The target is oxidized purine nucleoside triphosphate hydrolase.

Target sequence: MRSATLCFLLKENEVLLGMKKKGFGEGKWNGFGGKVEQGESIEAAAVREMREESGVLARGIRKHAELTFIFPKKPEWDQVVHVFVAKEWEGEPVESDEMAPRWFAHKDIPFKSMWVDDKHWLPLVLEGRFVRGTFRFDGDDLLDFEVKTDE

Starting minibinder sequence: SEELRRIEERALSFPGVREVEAFYRDDGEPAFHIVLQGPDPAEAGALMLEHARFPYTYRLRLLPPQ

Structure prediction before any mutation:
């Protein structure tokens, strides 16, 4: 099963999201991340993708979720997404060809313009909880899912 | 058990929660099936999960509005 990363910068009561400007997920807000490459650690991939997509070098990342995505009709798409949070970074977020970054207060997170699963785990991560989830999809349709939090 | 029943009752008290049933996963750990329905079952599920402070697995099924 392939591995991917997702990284969120946090300050006070805000989270940094990026508007996907082109390609898969275009027009949706998301965290910053991508596939883990061969010979690359998961943490290294999270830092690399954040820098490529926003110009920011994340520091002291901590894992806060492990999300498994299952596609019964396309099992080759099955993946585990490792979600990280960082409260320290170097540089300022800048728009890239792929992402336009923006800070959102937690209460203003635009879930209606995000992937359908995000509302079920992202708020828990922002509260500082560790989340394990499994989400089963048929294309864009969420069939069912499980969520477990550690205290 | 009493704890599982209490959790079922609490989950069922949330708006949009239609059914709650405890079950045991293949690894023997307890979990809860939760069926949601109403005008926005996804929002109801997210709200219930935010208030569920017990470290259990919740399996959610979102039904379309009636």
């Amino acid at each position: 099963m392939r591995s991917a990363t997702l990284c969120f910068l946090l300050k006070e009561n805000e989270v940094l999201l990026g508007m996907k400007k082109k390609g898969f997920g275009e027009g949706k807000w998301n965290g910053f991340g991508g596939k883990v490459e061969q010979g690359e650690s998961i943490e290294a991939a999270a830092v690399r993708e954040m820098r490529e997509e926003s110009g920011v070098l994340a520091r002291g990342i901590r894992k806060h979720a492990e999300l498994t995505f299952i596609f019964p009709k396309k099992p080759e798409w099955d993946q585990v997404v490792h979600v990280f949070v960082a409260k320290e970074w170097e540089g300022e977020p800048v728009e890239s060809d792929e992402m336009a970054p923006r800070w959102f207060a937690h209460k203003d997170i635009p879930f209606k313009s995000m992937w359908v699963d995000d509302k079920h785990w992202l708020p828990l991560v922002l509260e500082g909880r560790f989340v394990r989830g499994t989400f089963r999809f048929d294309g864009d349709d969420l069939l069912d899912f499980e969520v477990k939090t550690d205290e | 058990s009493e704890e599982l029943r209490r959790i079922e009752e609490r989950a069922l008290s949330f708006p949009g929660v239609r059914e709650v049933e405890a079950f045991y996963r293949d690894d023997g750990e307890p979990a809860f099936h939760i069926v949601l329905q109403g005008p926005d079952p996804a929002e109801a599920g997210a709200l219930m999960l935010e208030h569920a402070r017990f470290p259990y697995t919740y399996r959610l099924r979102l039904l379309p509005p009636q």

Every structure and change in binding described here is a computed prediction, not a measurement.

Computationally, the binder carrying A46D/L49Y binds less favorably than the starting design, which remains the incumbent, or best design so far. In that design, binder Ala46 rests against target Lys119 and binder Leu49 against target Val147, both from the binder's second helix. Aspartate might seem a natural partner for lysine, but the variant cannot be placed reliably on the target, and neither substitution can be singled out as the cause.

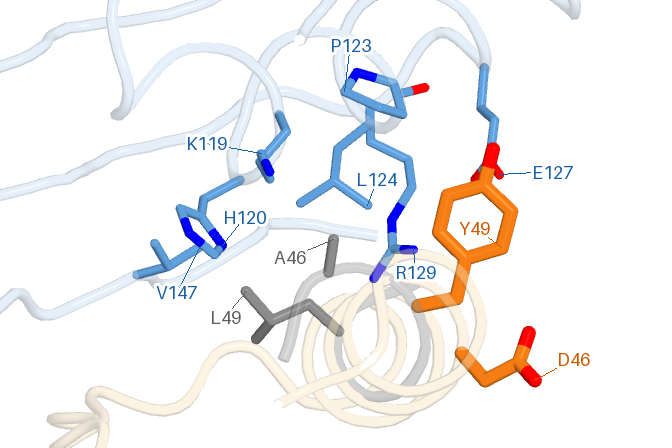
A46D/L49Y is laid onto the earlier design's pose near target Lys119 and Val147, with old side chains gray, new ones orange and target residues blue. In every panel, a dashed line is a polar contact in that particular model; only those that persist from model to model count as bonds in the text.

Once E50L/Y58D is made, the predicted interaction with the target is undermined. Binder Glu50 lies against target Pro123 and near the like-charged target Glu127, while binder Tyr58, in the third strand, forms a backbone hydrogen bond with target Val147. Leucine removes a possible repulsion, but aspartate generally suits strands poorly and may unsettle that pairing. This is only an inference, since the variant has no dependable bound arrangement.

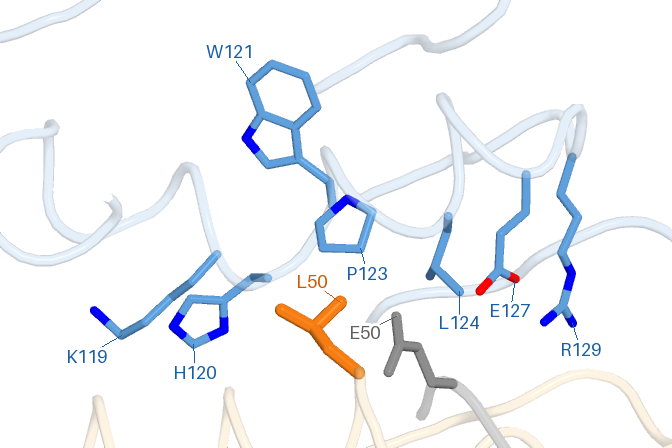
E50L is shown near target Pro123, Glu127 and Arg129.

With L49F/P55Y introduced, the binder's expected affinity for the target falls. A rigid ring replaces binder Leu49 beside target Val147, and another replaces binder Pro55, a loop residue touching target Glu151. Added bulk or the loss of proline's restraint on the loop could be responsible, but the new complex is too uncertain to tell.

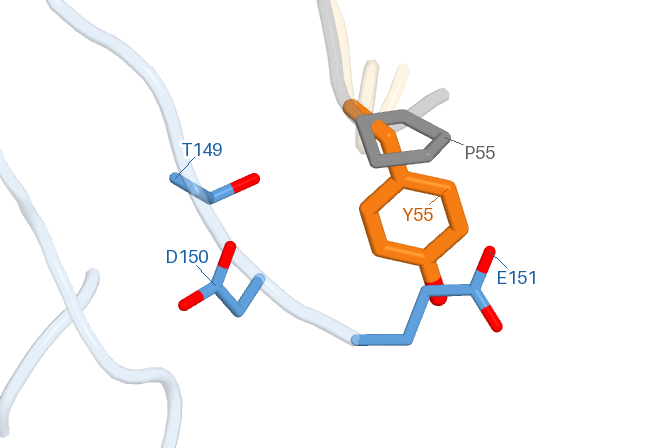
P55Y is laid onto the earlier design's pose beside target Thr149, Asp150 and Glu151.

L49M is worth a look, because this conservative substitution alone impairs predicted binding. Methionine is hydrophobic like leucine, yet the binder no longer finds a well-defined position on the target. The branched shape of binder Leu49 may fit against target Val147 better than a longer, more flexible chain does.

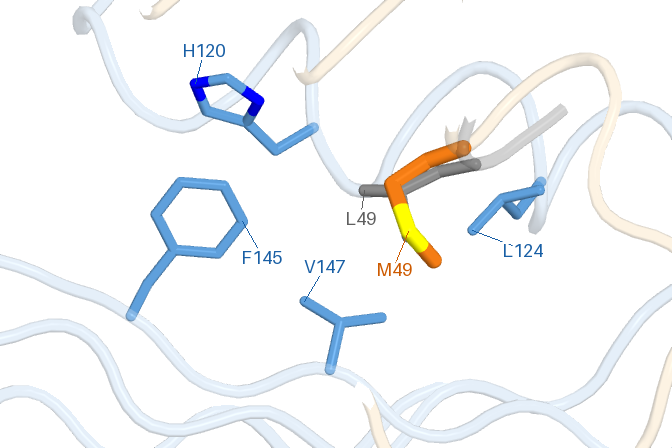
L49M is shown among target His120, Leu124, Phe145 and Val147.

For L49M/R53K, the computed change in binding is a decrease. Binder Arg53 sits near target Arg129, and lysine keeps the positive charge, so it would not be expected to remove any repulsion. The variant's placement is again unresolved. Because L49M is unfavorable alone, the result shows only that R53K does not rescue it.

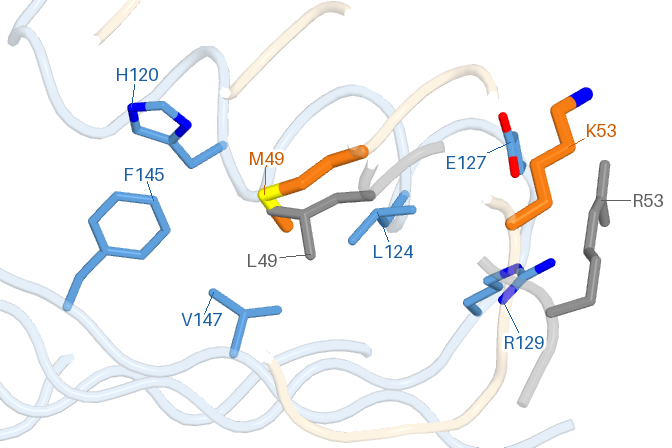
L49M/R53K is shown with target Glu127, Arg129, Phe145 and Val147.

In the predictions, the binder carrying A46E/L49W compares unfavorably with the incumbent. Glutamate offers a negative charge to target Lys119, while tryptophan puts a large ring where leucine meets target Val147, but no trustworthy contacts emerge. Every variant so far that replaces binder Leu49 loses ground, so the acid at binder position 46 cannot be judged separately.

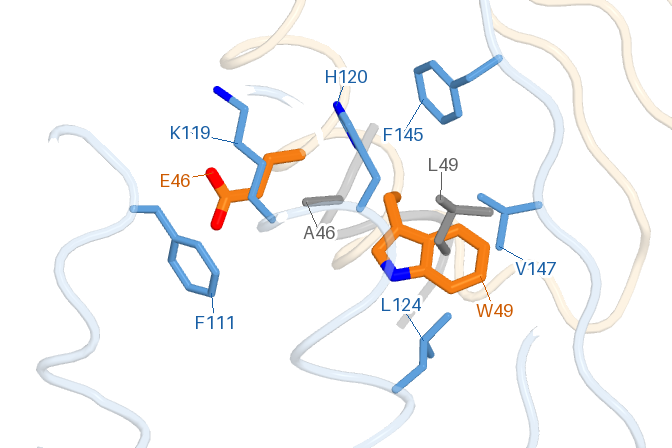
A46E/L49W is shown near target Lys119, His120, Phe145 and Val147.

Once D40T/Y58F is made, the modelled interaction weakens, and the starting design stays the incumbent. Binder Asp40 lies in a loop with no lasting target contact. Binder Tyr58 bonds to target Val147 through its backbone, which phenylalanine could also do. The old contacts therefore do not explain the loss, and the new ones cannot be assigned with confidence.

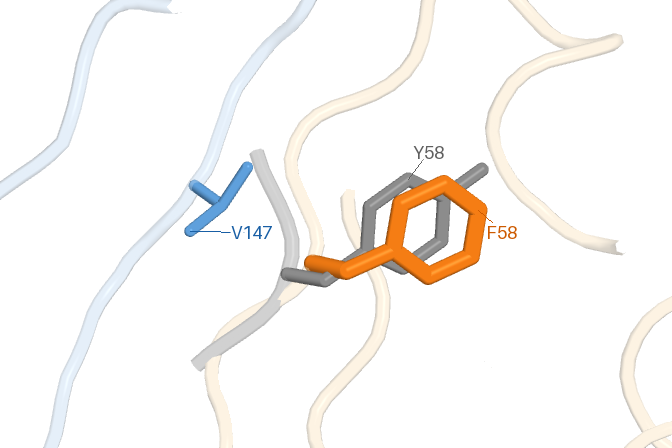
Y58F is shown beside target Val147.

With H33E/Y58F introduced, predicted affinity rises, and this variant becomes the incumbent. Binder Phe58 keeps the backbone hydrogen bond to target Val147, while binder position 33, in the second strand, has no persistent target contact as either histidine or glutamate. Elsewhere, binder Glu50 gains a backbone hydrogen bond with target Arg129. Y58F has now appeared in both a losing and a winning pair, which suggests that its partner matters, although neither substitution is isolated here.

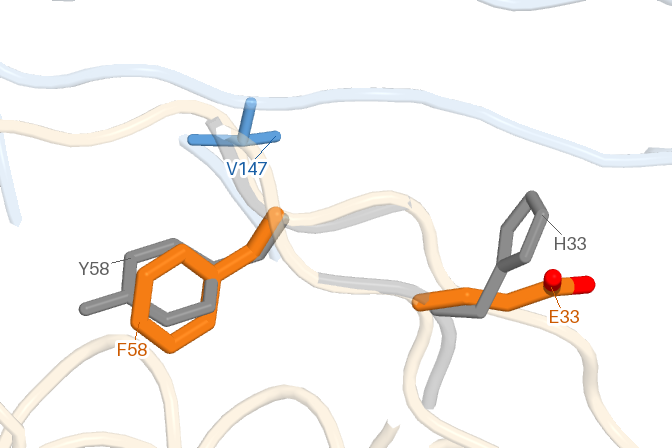
H33E/Y58F is shown with target Val147.

A42W deserves attention, because it improves predicted binding. Binder Ala42, in the second helix, only grazes target Lys119 and His120. Tryptophan reaches across target His120, Leu142, Leu143, Asp144 and Phe145, and its broad ring probably fills space between the target's helix and strand that alanine leaves open.

The neighbors adjust as well. Binder Leu49 gains contact with target Phe145 as binder Leu62 loses it, binder Glu50 gives up its new hydrogen bond, and binder Arg59 loses its salt bridge to target Glu146. The added packing appears to outweigh these losses, and A42W is carried forward.

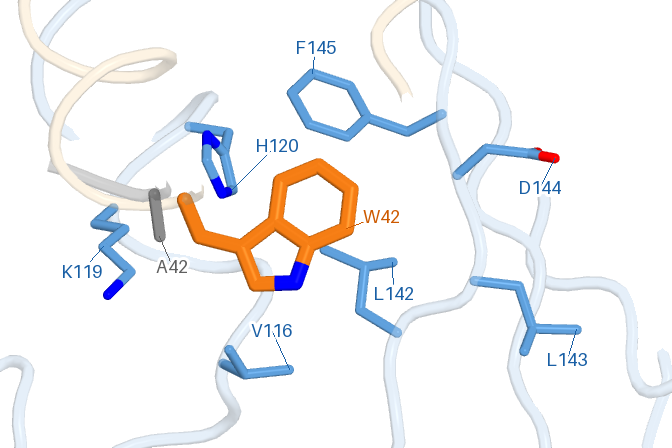
A42W is shown with target His120, Leu142, Leu143, Asp144 and Phe145.

For L60V, computed binding is essentially unchanged, so the incumbent keeps leucine. Binder Leu60, in the third strand, both pairs its backbone with target Phe145 and packs against that residue, and valine does the same. Among smaller adjustments, binder Arg59 regains its salt bridge to target Glu146 and binder Trp42 loses touch with target Asp144. A somewhat smaller branched side chain seems sufficient here.

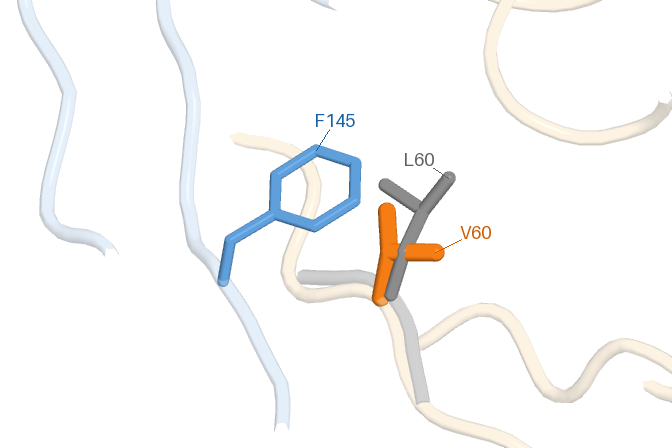
L60V is shown beside target Phe145.

Computationally, the binder carrying T57I binds comparably to the incumbent, and the substitution is not kept. Binder Thr57 lies in a loop against target Glu146, and isoleucine extends that contact to target Lys148. Binder Arg59 again recovers its salt bridge while binder Trp42 leaves target Asp144. Extra hydrophobic contact with charged, flexible side chains may simply be worth little.

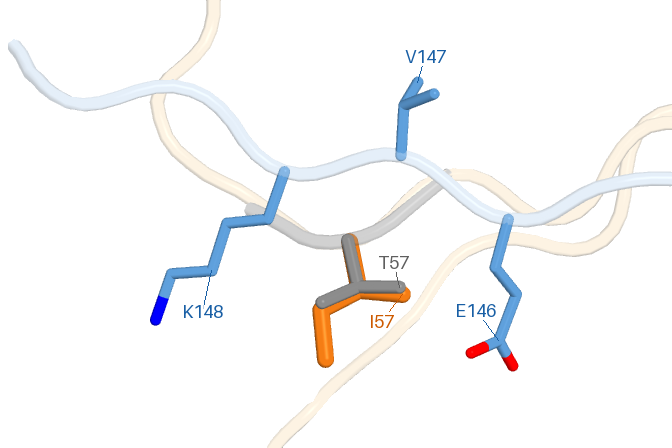
T57I is shown with target Glu146, Val147 and Lys148.

Once L60F is made, the predicted interaction is weakened. Binder Phe60 retains both the backbone hydrogen bond and the packing with target Phe145, so the contacts do not account for the decline. Since valine is tolerated, one reasonable inference is that an aromatic ring is too bulky or awkwardly shaped for this spot.

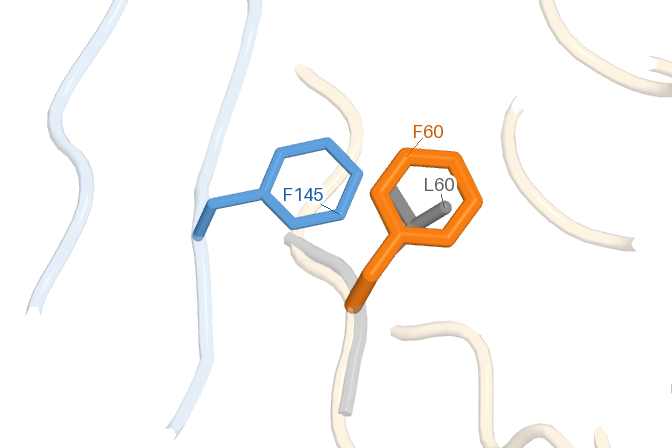
L60F is shown next to target Phe145.

With A46Y introduced, expected affinity falls sharply. Binder position 46 touches target Lys119 as either alanine or tyrosine, so the much larger side chain acquires no new partner. The contacts leave the size of the loss unexplained, though a small residue may let the binder's helix sit closer to the target's. Enlarging an alanine, favorable at binder position 42, is evidently no general recipe.

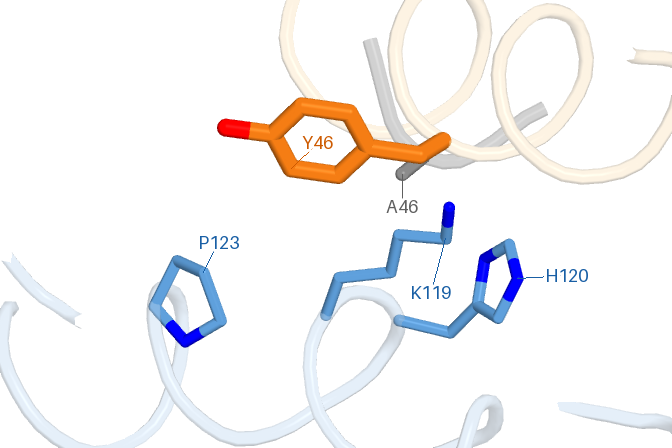
A46Y is shown near target Lys119, His120 and Pro123.

V20A/F54Y merits a look, because it improves modelled binding, and both substitutions join the incumbent. Binder position 20, in the first strand, makes no stable target contact before or after. Binder Phe54, in a loop, just brushes target Thr149, and tyrosine adds an equally light touch on target Arg129. Binder Arg53 now packs against that arginine, while binder Trp42 loses contact with target Asp144. The benefit may come from a subtle adjustment of the binder's fold or loop, and it belongs to the pair.

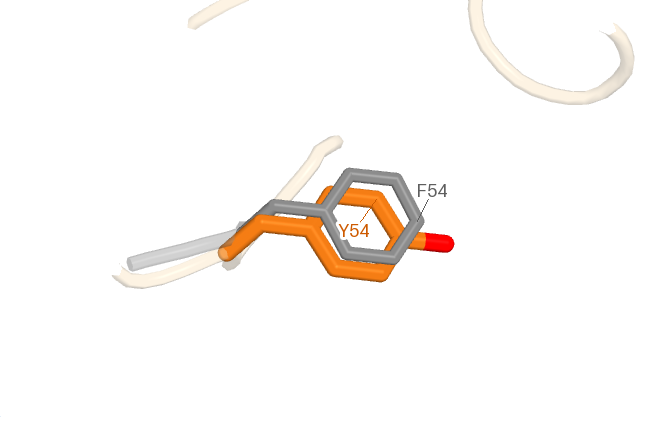
F54Y is shown with no target residue close enough to be drawn.

For G45A, there is no appreciable change in computed binding, and glycine stays. Binder Gly45 skims target His120, and alanine's methyl group also just reaches target Phe145. Nearby, binder Trp42 gains a hydrogen bond to the backbone of target Leu142 and recovers contact with target Asp144. Alanine generally suits a helix and seems to fit here, but additional contacts do not guarantee a better prediction.

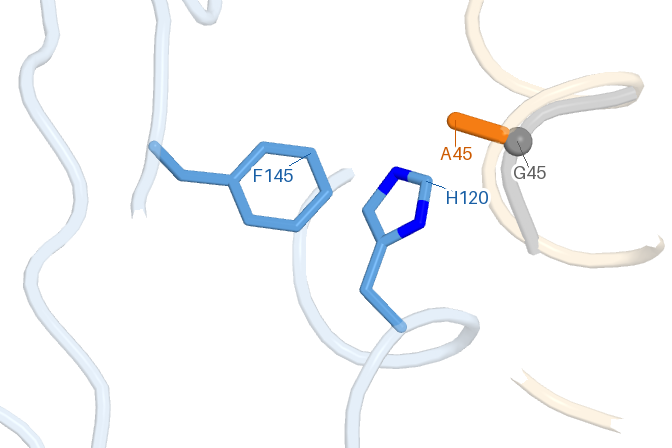
G45A is shown with target His120 and Phe145.

The binder carrying I34V/L60A is computed to bind far less favorably than the incumbent. Binder position 34, in the second strand, has no consistent target contact with either side chain, and binder Ala60 keeps its backbone bond and packing with target Phe145. Binder Phe58 gains contact with that phenylalanine and binder Leu62 pairs with the backbone of target Leu143, while binder Glu50 and Arg53 part from target Glu127 and Arg129. Trimming both hydrophobic side chains may loosen the binder's core and alter how it sits.

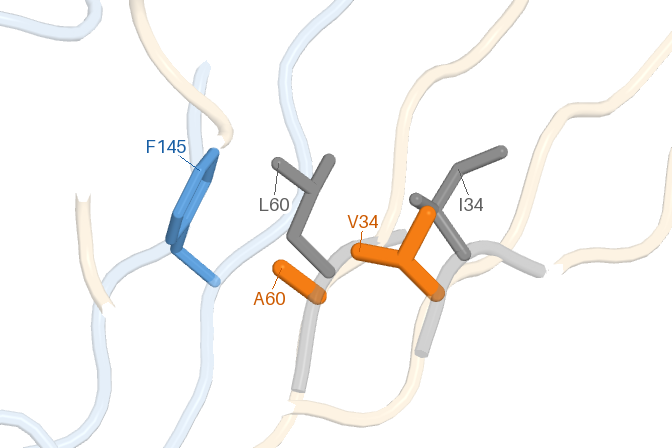
I34V/L60A is shown with target Phe145.

Once L60A is made alone, the predicted interaction is undermined. Alanine retains leucine's contacts with target Phe145, but the binder shifts. Its Trp42 loses target Leu142 and Leu143, and its Arg25 trades a salt bridge with target Glu146 for proximity to the like-charged target Lys148. New contacts from binder Tyr54 to target Leu124 and Glu127 apparently do not compensate. Alanine is probably too small to hold the original arrangement, and the steeper loss with I34V suggests that shortening binder Ile34 adds a cost in this setting.

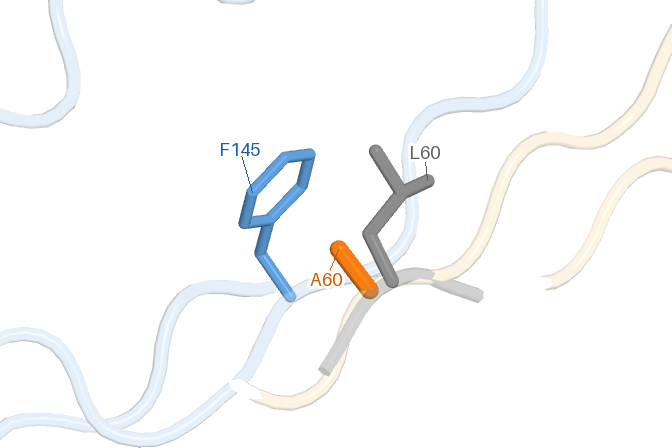
L60A is shown beside target Phe145.

With F58A introduced, predicted affinity drops steeply, and the incumbent stands. Binder Phe58 meets target Val147 through a backbone hydrogen bond that alanine could in principle keep, yet the variant yields no credible bound structure. The ring may support the binder's own fold and so hold the third strand ready for pairing, which would also fit the loss with E50L/Y58D.

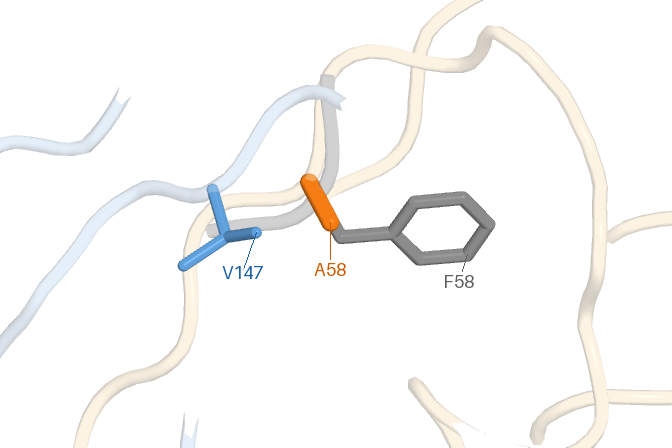
F58A is shown next to target Val147.

The best design overall carries V20A/H33E/A42W/F54Y/Y58F. It has a confidently modelled interface and is predicted to bind far better than the starting design.

Final sequence: SEELRRIEERALSFPGVREAEAFYRDDGEPAFEIVLQGPDPWEAGALMLEHARYPYTFRLRLLPPQ

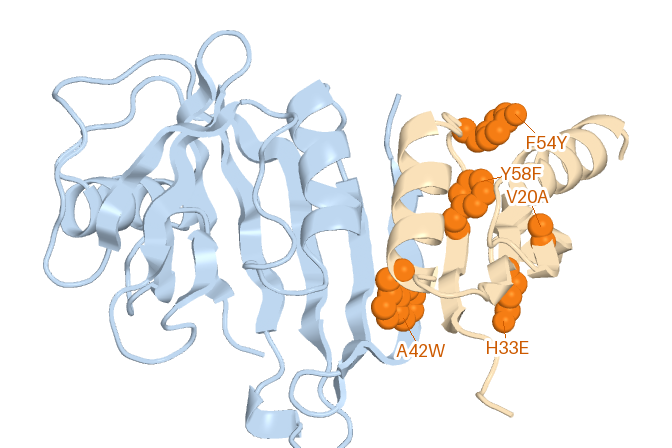
The whole final complex is shown with the target pale blue, the binder pale orange and the side chains that differ from the start as orange spheres.

Against this target, the predictions favor a binder that pairs a strand with the backbone of target Phe145 and Val147 and packs a helix alongside. On the binder's strand, position 58 does best with an aromatic ring, and position 60 with a medium branched side chain, leucine or valine. On its helix, the preferred residues are tryptophan at 42, spanning target His120 and the strand from Leu142 to Phe145, a small alanine at 46 against target Lys119, and leucine at 49 against target Phe145 and Val147.

Around this center, binder Arg25 forms a salt bridge with target Glu146, which binder Thr57 and Arg59 also touch. Binder Glu50 and Arg53 remain near like charges, so such pairings appear tolerable. H33E/Y58F and V20A/F54Y are supported only as pairs. The predictions argue against replacing Leu49, putting tyrosine at 46, choosing alanine or phenylalanine at 60, or removing the ring at 58 in the binder.